Engineer: How does a small protein grip a surface that mixes exposed aromatic and aliphatic side chains with arginines and glutamates? That is the problem posed by this largely helical site on a type II toxin-antitoxin system RelE/ParE family toxin from Verrucomicrobiota.

The target is: MKIVWSSEARRALRAIWRFIAQDSEFYATRMVGRIVERVEHASLAPAQGHAVHEYPEEPLREIHESPYRIVYRHTEEEFQVITIVHFKQRLGRRRLKS

Our first working design, a 92-residue minibinder, is: SERVRVIRNPDGSFTLNVETDDPEEVLEALRRAFENDGMTFIQAAEALRRWGAGRGLSEDEIDFIALVARLDLDDEARARAAAILAEAQRRR

Here is the predicted structure of the unmutated complex.
Amino acid sequence: MKIVWSSEARRALRAIWRFIAQDSEFYATRMVGRIVERVEHASLAPAQGHAVHEYPEEPLREIHESPYRIVYRHTEEEFQVITIVHFKQRLGRRRLKS
Amino acid sequence: SERVRVIRNPDGSFTLNVETDDPEEVLEALRRAFENDGMTFIQAAEALRRWGAGRGLSEDEIDFIALVARLDLDDEARARAAAILAEAQRRR
């Protein structure tokens, strides 16, 4: 299954990397690498993710790589990463675009 | 002819063939493999690990290079990844 990273998901990853890298590029690399690996692993069984409680009517699912929620949707052909948010962040509807 | 090639092997892994001393060509070749050939981060890290055997690349440096090529982090991160690659290119 092809993995597609939306422009918002890429922006979110860069923001996470820069935030952690202020203290440790080592930990920033490890954290972002764990998120990317989690996505690659999840793409093998995309139906096993959880419902996104904020938008139950949207065809959105989520998986976790603590402390991050990885929000995605999928078709038969694509695993589409929509955004990534910290557990304590609000998932605003603007993040569901791009 | 191409001075850097990222080749999909029959088993689905990738091989990195580098015939340049320019680390930016390596980063660009990796970026294209992500976009055009469906290479995953895990596959890129493994290709870099095999290429980097005997060149002094640590697992963290391998992951960092793969992330820089996969994502457009920032200019300082890219410059550092290029410096790590340039040093590895000189060790063979």
């Amino acid at each position: 299954m092809k993995i597609v990273w939306s422009s918002e998901a890429r922006r979110a990853l860069r923001a996470i990397w820069r935030f952690i890298a202020q203290d440790s590029e080592f930990y920033a690399t490890r954290m972002v690498g764990r998120i990317v690996e989690r996505v690659e692993h999840a793409s093998l069984a995309p139906a096993q993710g959880h419902a996104v409680h904020e938008y139950p009517e949207e065809p959105l699912r989520e998986i976790h790589e603590s402390p991050y929620r990885i929000v995605y949707r999928h078709t038969e052909e694509e695993f589409q990463v929509i955004t990534i948010v910290h557990f304590k962040q609000r998932l605003g509807r603007r993040r569901l675009k791009s | 002819s191409e001075r850097v090639r990222v080749i999909r092997n029959p088993d689905g892994s990738f091989t990195l063939n580098v015939e340049t001393d320019d680390p930016e060509e390596v980063l660009e070749a990796l970026r294209r493999a992500f976009e055009n050939d469906g290479m995953t981060f895990i596959q890129a890290a493994e290709a870099l690990r095999r290429w980097g055997a005997g060149r002094g690349l640590s697992e963290d440096e391998i992951d960092f290079i793969a992330l820089v090529a996969r994502l457009d982090l920032d200019d300082e991160a890219r410059a550092r990844a290029a410096a790590i690659l340039a040093e590895a290119q000189r060790r063979r």

Analyst: Every structure and outcome here comes from a computer model, so the effects are plausible but untested. Mutations are always in the binder, and each variant is compared with the working design.

Engineer: Take T40I with I42L. Loop residue Thr40 rests on the target's Glu40, while Ile42, in helix 2, contacts target Glu37 and hydrogen-bonds to Glu40 through its backbone. Is this variant predicted to bind more strongly?

Analyst: No, far more weakly, and the model finds no reliable placement for it. Losing the threonine hydroxyl or reshaping position 42 may disturb the backbone that meets Glu40.

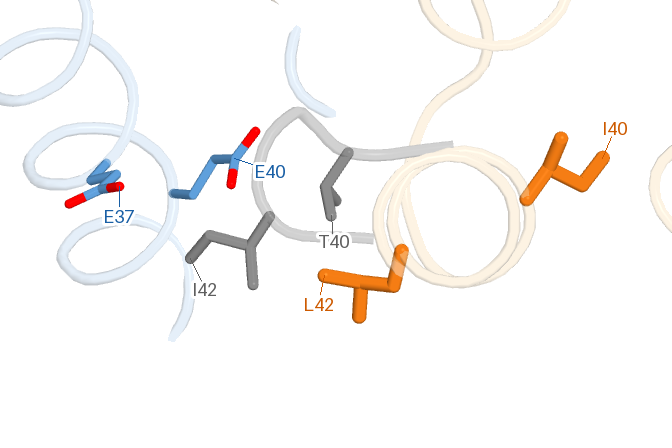
T40I and I42L overlaid on the earlier pose near target Glu37 and Glu40, with old side chains gray, new ones orange and target residues blue. Here and below, any dashes link polar atoms that lie close in one sampled model; the description keeps to bonds found in a majority of the models.

Engineer: What is the expected outcome of F41W with R70A? Phe41 lies against target Gly33, Val36 and Glu37, with a backbone hydrogen bond to Glu40. Arg70, in helix 3, makes a backbone hydrogen bond with target Arg10, whose positive charge is near its own.

Analyst: Probably diminished binding. The hydrogen bonds survive and the charge repulsion goes, but Trp41 loses Gly33. The larger ring may fit poorly, or alanine may leave too much empty space.

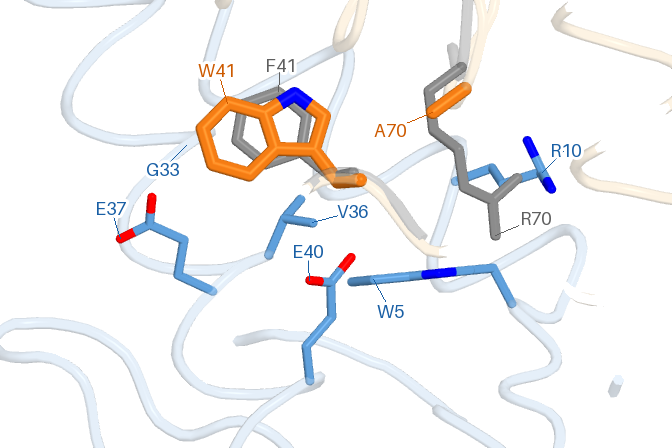
F41W and R70A with target Trp5, Arg10, Gly33, Val36, Glu37 and Glu40.

Engineer: Judge F41P with L73E, which replaces that same phenylalanine and a loop leucine lying on target Trp17. Does predicted binding drop?

Analyst: Yes, steeply, with no convincing docked arrangement. Proline lacks both the aromatic ring and a backbone NH, and glutamate is a poor match for a tryptophan face, so either could be responsible.

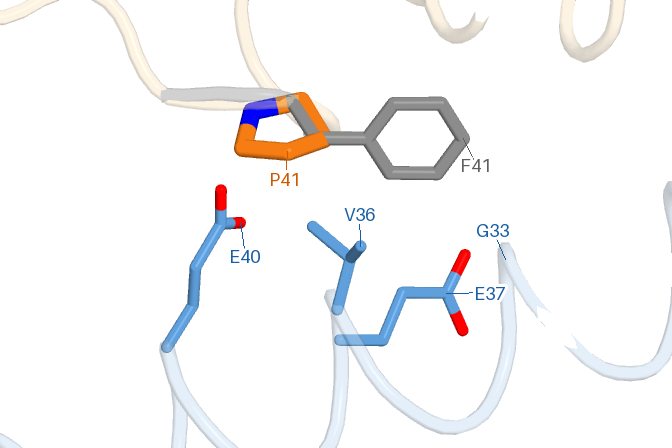
F41P overlaid on the earlier pose beside target Gly33, Val36, Glu37 and Glu40.

Engineer: Phe64 only grazes target Trp17 and Thr29, and Arg70 sits by target Arg10. Is F64W with R70D predicted to be better, worse or a tie?

Analyst: Much worse, and the binding mode is uncertain. Aspartate might seem a natural partner for Arg10, but no benefit shows in this pairing, and there are no dependable contacts to explain why.

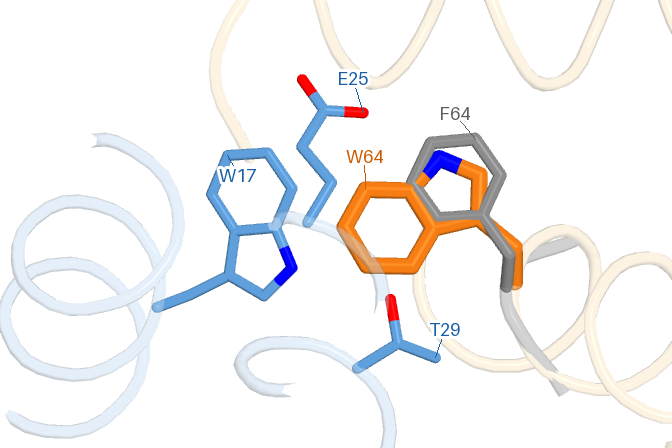
F64W overlaid on the earlier pose near target Trp17, Glu25 and Thr29.

Engineer: Might R70D with L73Y, changing the neighbors of target Arg10 and Trp17, make a weaker binder in the model?

Analyst: Yes, a far weaker one, again without a trustworthy pose. Aspartate at 70 is common to both of these variants, which casts suspicion on it without proving it responsible.

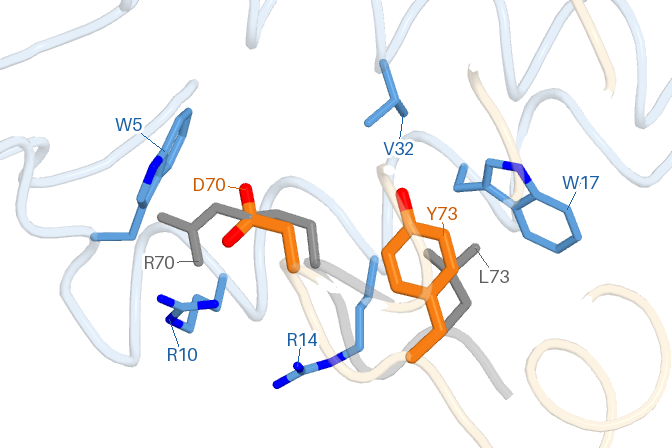
L73Y and R70D with target Trp5, Arg10, Arg14, Trp17 and Val32.

Engineer: How should F41W with L67K rank against the working design? Phe41 covers target Gly33, Val36 and Glu37, and Leu67, in helix 3, covers Thr29, Val32 and Gly33.

Analyst: Far below it in predicted binding, and the binder shifts. Lys67 now meets target Thr29 and Arg30, and Trp41 contacts and hydrogen-bonds to Glu37. Binder Asp63 pairs with target Arg30 and binder Phe64 reaches target Glu25 and Phe26, but the binder's Thr40 and Ile42 lose their hold. Lysine's charge probably resists burial against Val32, though the tryptophan may contribute.

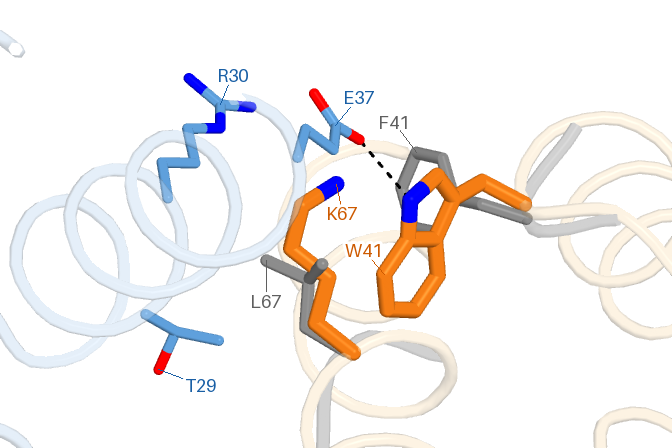
F41W and L67K with target Thr29, Arg30 and Glu37, the old binder overlaid on the new pose.

Engineer: Asp60 leans on target Phe26, and Leu67 on the patch around target Val32. Is D60H with L67D a stronger binder by prediction?

Analyst: No, a much weaker one that the model cannot place with confidence. Either charge at 67 has now accompanied a large loss, suggesting that this patch wants a nonpolar partner, although histidine's effect is unknown.

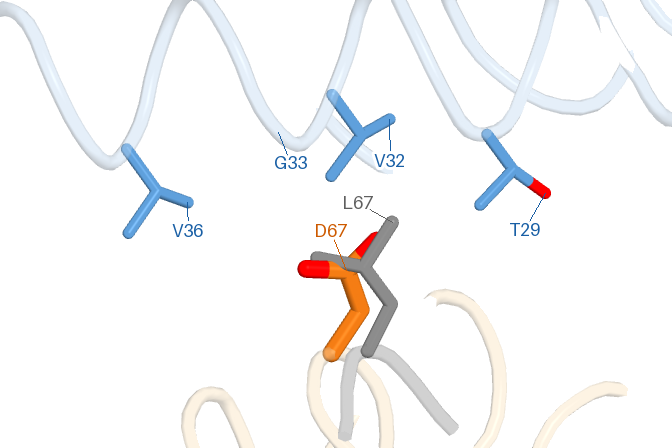
L67D with target Thr29, Val32, Gly33 and Val36.

Engineer: What should we expect from D60V with L73D, at the contacts with target Phe26 and Trp17?

Analyst: Probably greatly diminished binding. Val60 still touches Phe26, but Asp73 leaves Trp17 to form salt bridges with target Arg10 and Arg14. The binder's Ile42 and Arg70 lose their backbone hydrogen bonds to the target. The new ion pairs apparently fail to repay what is lost.

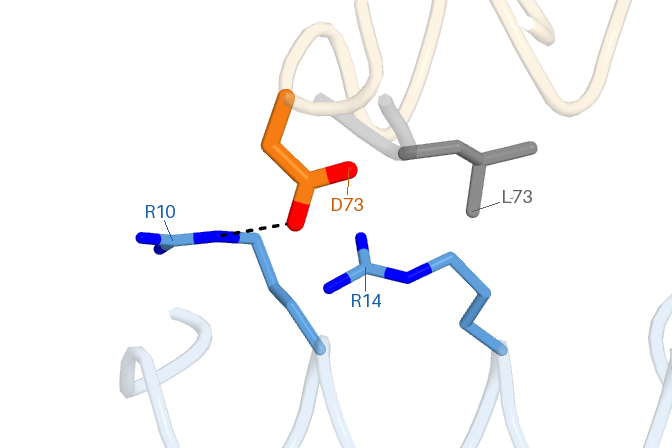
L73D with target Arg10 and Arg14, the old binder overlaid on the new pose.

Engineer: Consider D60A, D63E and L67F together. Asp60 touches target Phe26, Asp63 just brushes Thr29, and Leu67 sits on Thr29, Val32 and Gly33. Does modelled binding fall?

Analyst: Yes, sharply, and no credible pose emerges. Phenylalanine keeps 67 nonpolar but may be too bulky there; the other mutations prevent a firm conclusion.

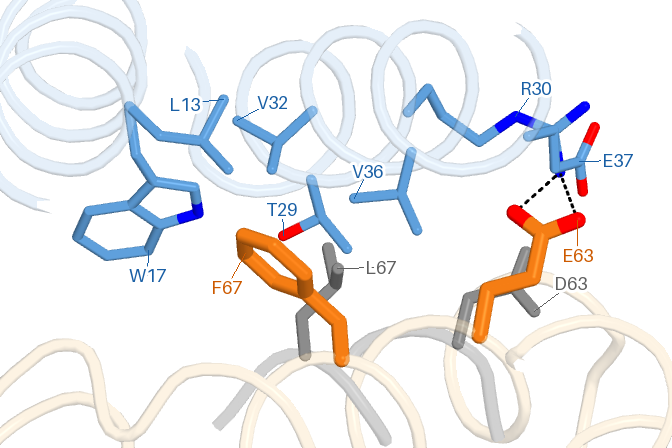
L67F and D63E with target Leu13, Trp17, Thr29, Arg30, Val32, Val36 and Glu37.

Engineer: F41Y adds a hydroxyl to the ring over target Gly33, Val36 and Glu37, and D63A trims the light contact with target Thr29. Better, worse or a tie?

Analyst: Better, by prediction, so this becomes the working design. Tyr41 keeps phenylalanine's contacts, Ala63 still skims Thr29, and binder Leu67 slips off target Gly33. The contacts don't explain the gain, though removing a charge at the interface edge could help.

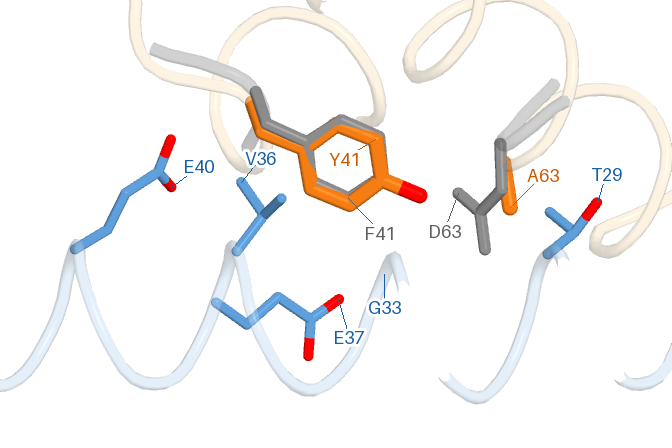
F41Y and D63A with target Thr29, Gly33, Val36, Glu37 and Glu40.

Engineer: Now Y41F, R70F and Q89M. Tyr41 occupies that same patch, Arg70 is still near the like charge of target Arg10, and Gln89 has no stable target contact. Is the predicted binding weaker?

Analyst: Stronger, in fact, and all three mutations carry forward. Phe70 nestles against target Trp5 and Val36 and makes a backbone hydrogen bond with Arg10. Phe41 keeps the same partners, binder Ile42 adds packing on target Glu40 and His41, and Met89 stays clear. Exchanging repulsion for hydrophobic contact at 70 is the likeliest reason, though it is not isolated.

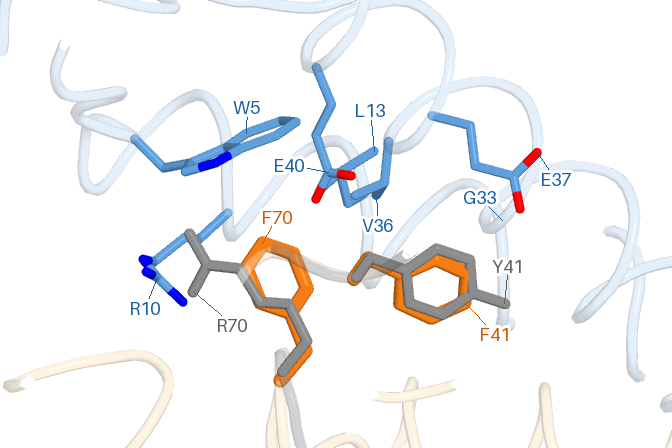
Y41F and R70F with target Trp5, Arg10, Leu13, Gly33, Val36, Glu37 and Glu40.

Engineer: Where does E2P with E24R rank? Neither glutamate, one near the N-terminus and one in helix 1, engages the target.

Analyst: About level in predicted binding, so the working design stays. The replacements make no lasting contact either, which probably explains the indifference.

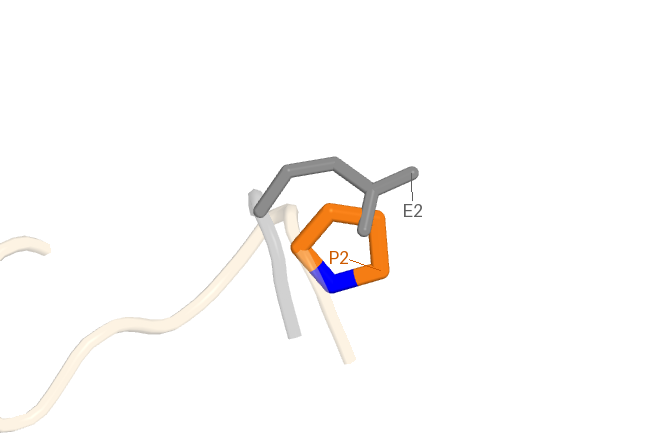
E2P, with no target residue close enough to draw.

Engineer: Ala45 in helix 2 and Ile62 in helix 3 also lack steady target contacts. Is A45K with I62V expected to be stronger?

Analyst: Yes, stronger, and both join the working design. Lys45 reaches target Glu37 to form a salt bridge, while Val62 remains out of contact. The bridge probably helps because it adds to the existing packing on Glu37 without displacing it.

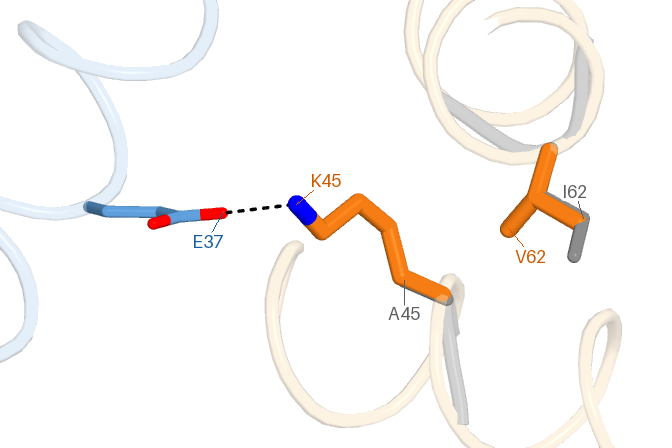
A45K and I62V with target Glu37.

Engineer: What is the expected result of F41Y with D60S, changing the ring over target Gly33, Val36 and Glu37 and the aspartate on target Phe26?

Analyst: Probably unchanged binding, so neither is kept. Both residues retain their partners. Binder Asp72 gains a backbone hydrogen bond with target Arg14, while binder Ile42 loses its packing on target Glu40. Position 41 seems to accept either ring, hinting that D63A mattered in the earlier pairing.

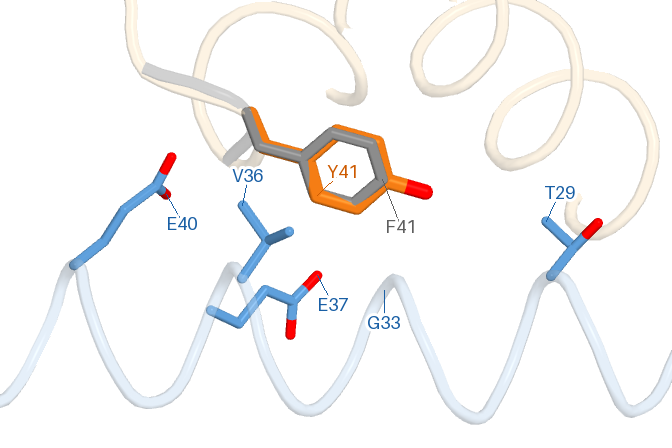
F41Y with target Thr29, Gly33, Val36, Glu37 and Glu40.

Engineer: Leu73 lies on target Trp17, and Arg80, in helix 4, packs against target Glu25 and forms a salt bridge with it. Does predicted binding drop with L73Y and R80A?

Analyst: Yes, it drops, and we keep the working design. Tyr73 holds Trp17 and adds target Arg14, but Ala80 cannot reach Glu25, and binder Leu71 loses contact with target Arg10. The missing salt bridge is a plausible cause, though tyrosine may share the blame.

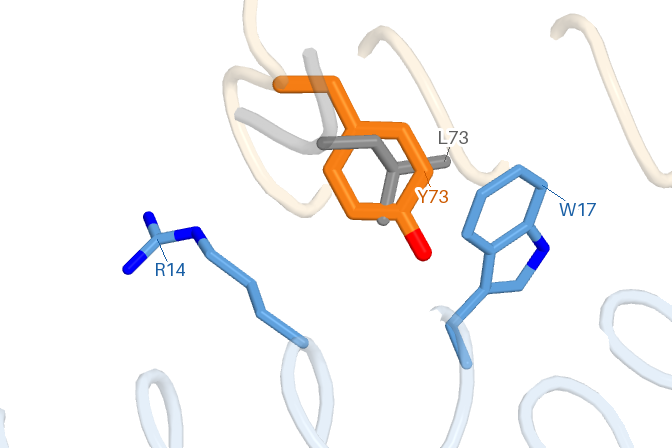
L73Y with target Arg14 and Trp17.

Engineer: Asp60 touches target Phe26, and Ala77, in helix 4, touches target Trp17. Would you call D60Q with A77W better, worse or a tie?

Analyst: A predicted tie, so it is not adopted. Gln60 hydrogen-bonds to the Phe26 backbone and packs on Phe26 and Thr29, while Trp77 spans target Trp17, Ala21 and Glu25. Binder Phe64 gains target Trp17 and binder Leu67 regains target Gly33, but binder Leu71 loses target Arg10. The added contact may be offset by the cost of accommodating larger side chains.

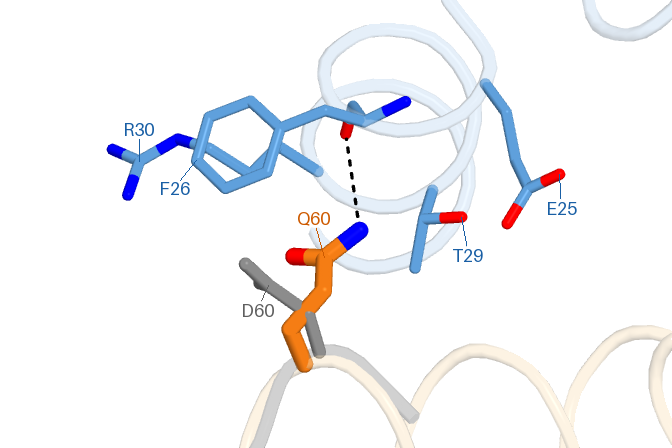
D60Q with target Glu25, Phe26, Thr29 and Arg30.

Engineer: Which design comes out best overall?

Analyst: The one carrying A45K, I62V, D63A, R70F and Q89M. It is predicted to bind far better than the start, with a confidently modelled interface.

Its sequence is: SERVRVIRNPDGSFTLNVETDDPEEVLEALRRAFENDGMTFIQAKEALRRWGAGRGLSEDEVAFIALVAFLDLDDEARARAAAILAEAMRRR

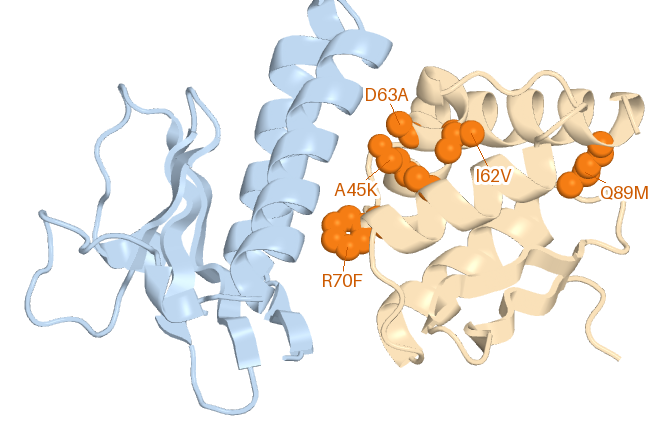
The final complex, with the target pale blue, the binder pale orange and side chains that differ from the start as orange spheres.

Engineer: What does this target want from a binder?

Analyst: The predictions favor a hydrophobic center with complementary charges at its edges. The binder's center needs phenylalanine or tyrosine at 41 over target Gly33 and Val36, leucine at 67 on Thr29 and Val32, and phenylalanine at 70 against Trp5 and Val36. Binder Leu71 covers target Leu13 and Arg10, while binder Leu73 and Ala77 cover target Trp17.

Around that center, the predictions favor keeping binder Thr40 and Ile42, along with the backbone hydrogen bonds from 41 and 42 to target Glu40. Binder Lys45 and Arg80 answer the target's Glu37 and Glu25. Alanine suits position 63, and position 60 appears to tolerate serine or glutamine beside target Phe26.

Since the mutations come in groups, the warnings are inferences: avoid charge or extra bulk at 67, acids at 70 and 73, proline or tryptophan at 41, and salt bridges that come at the expense of hydrophobic packing.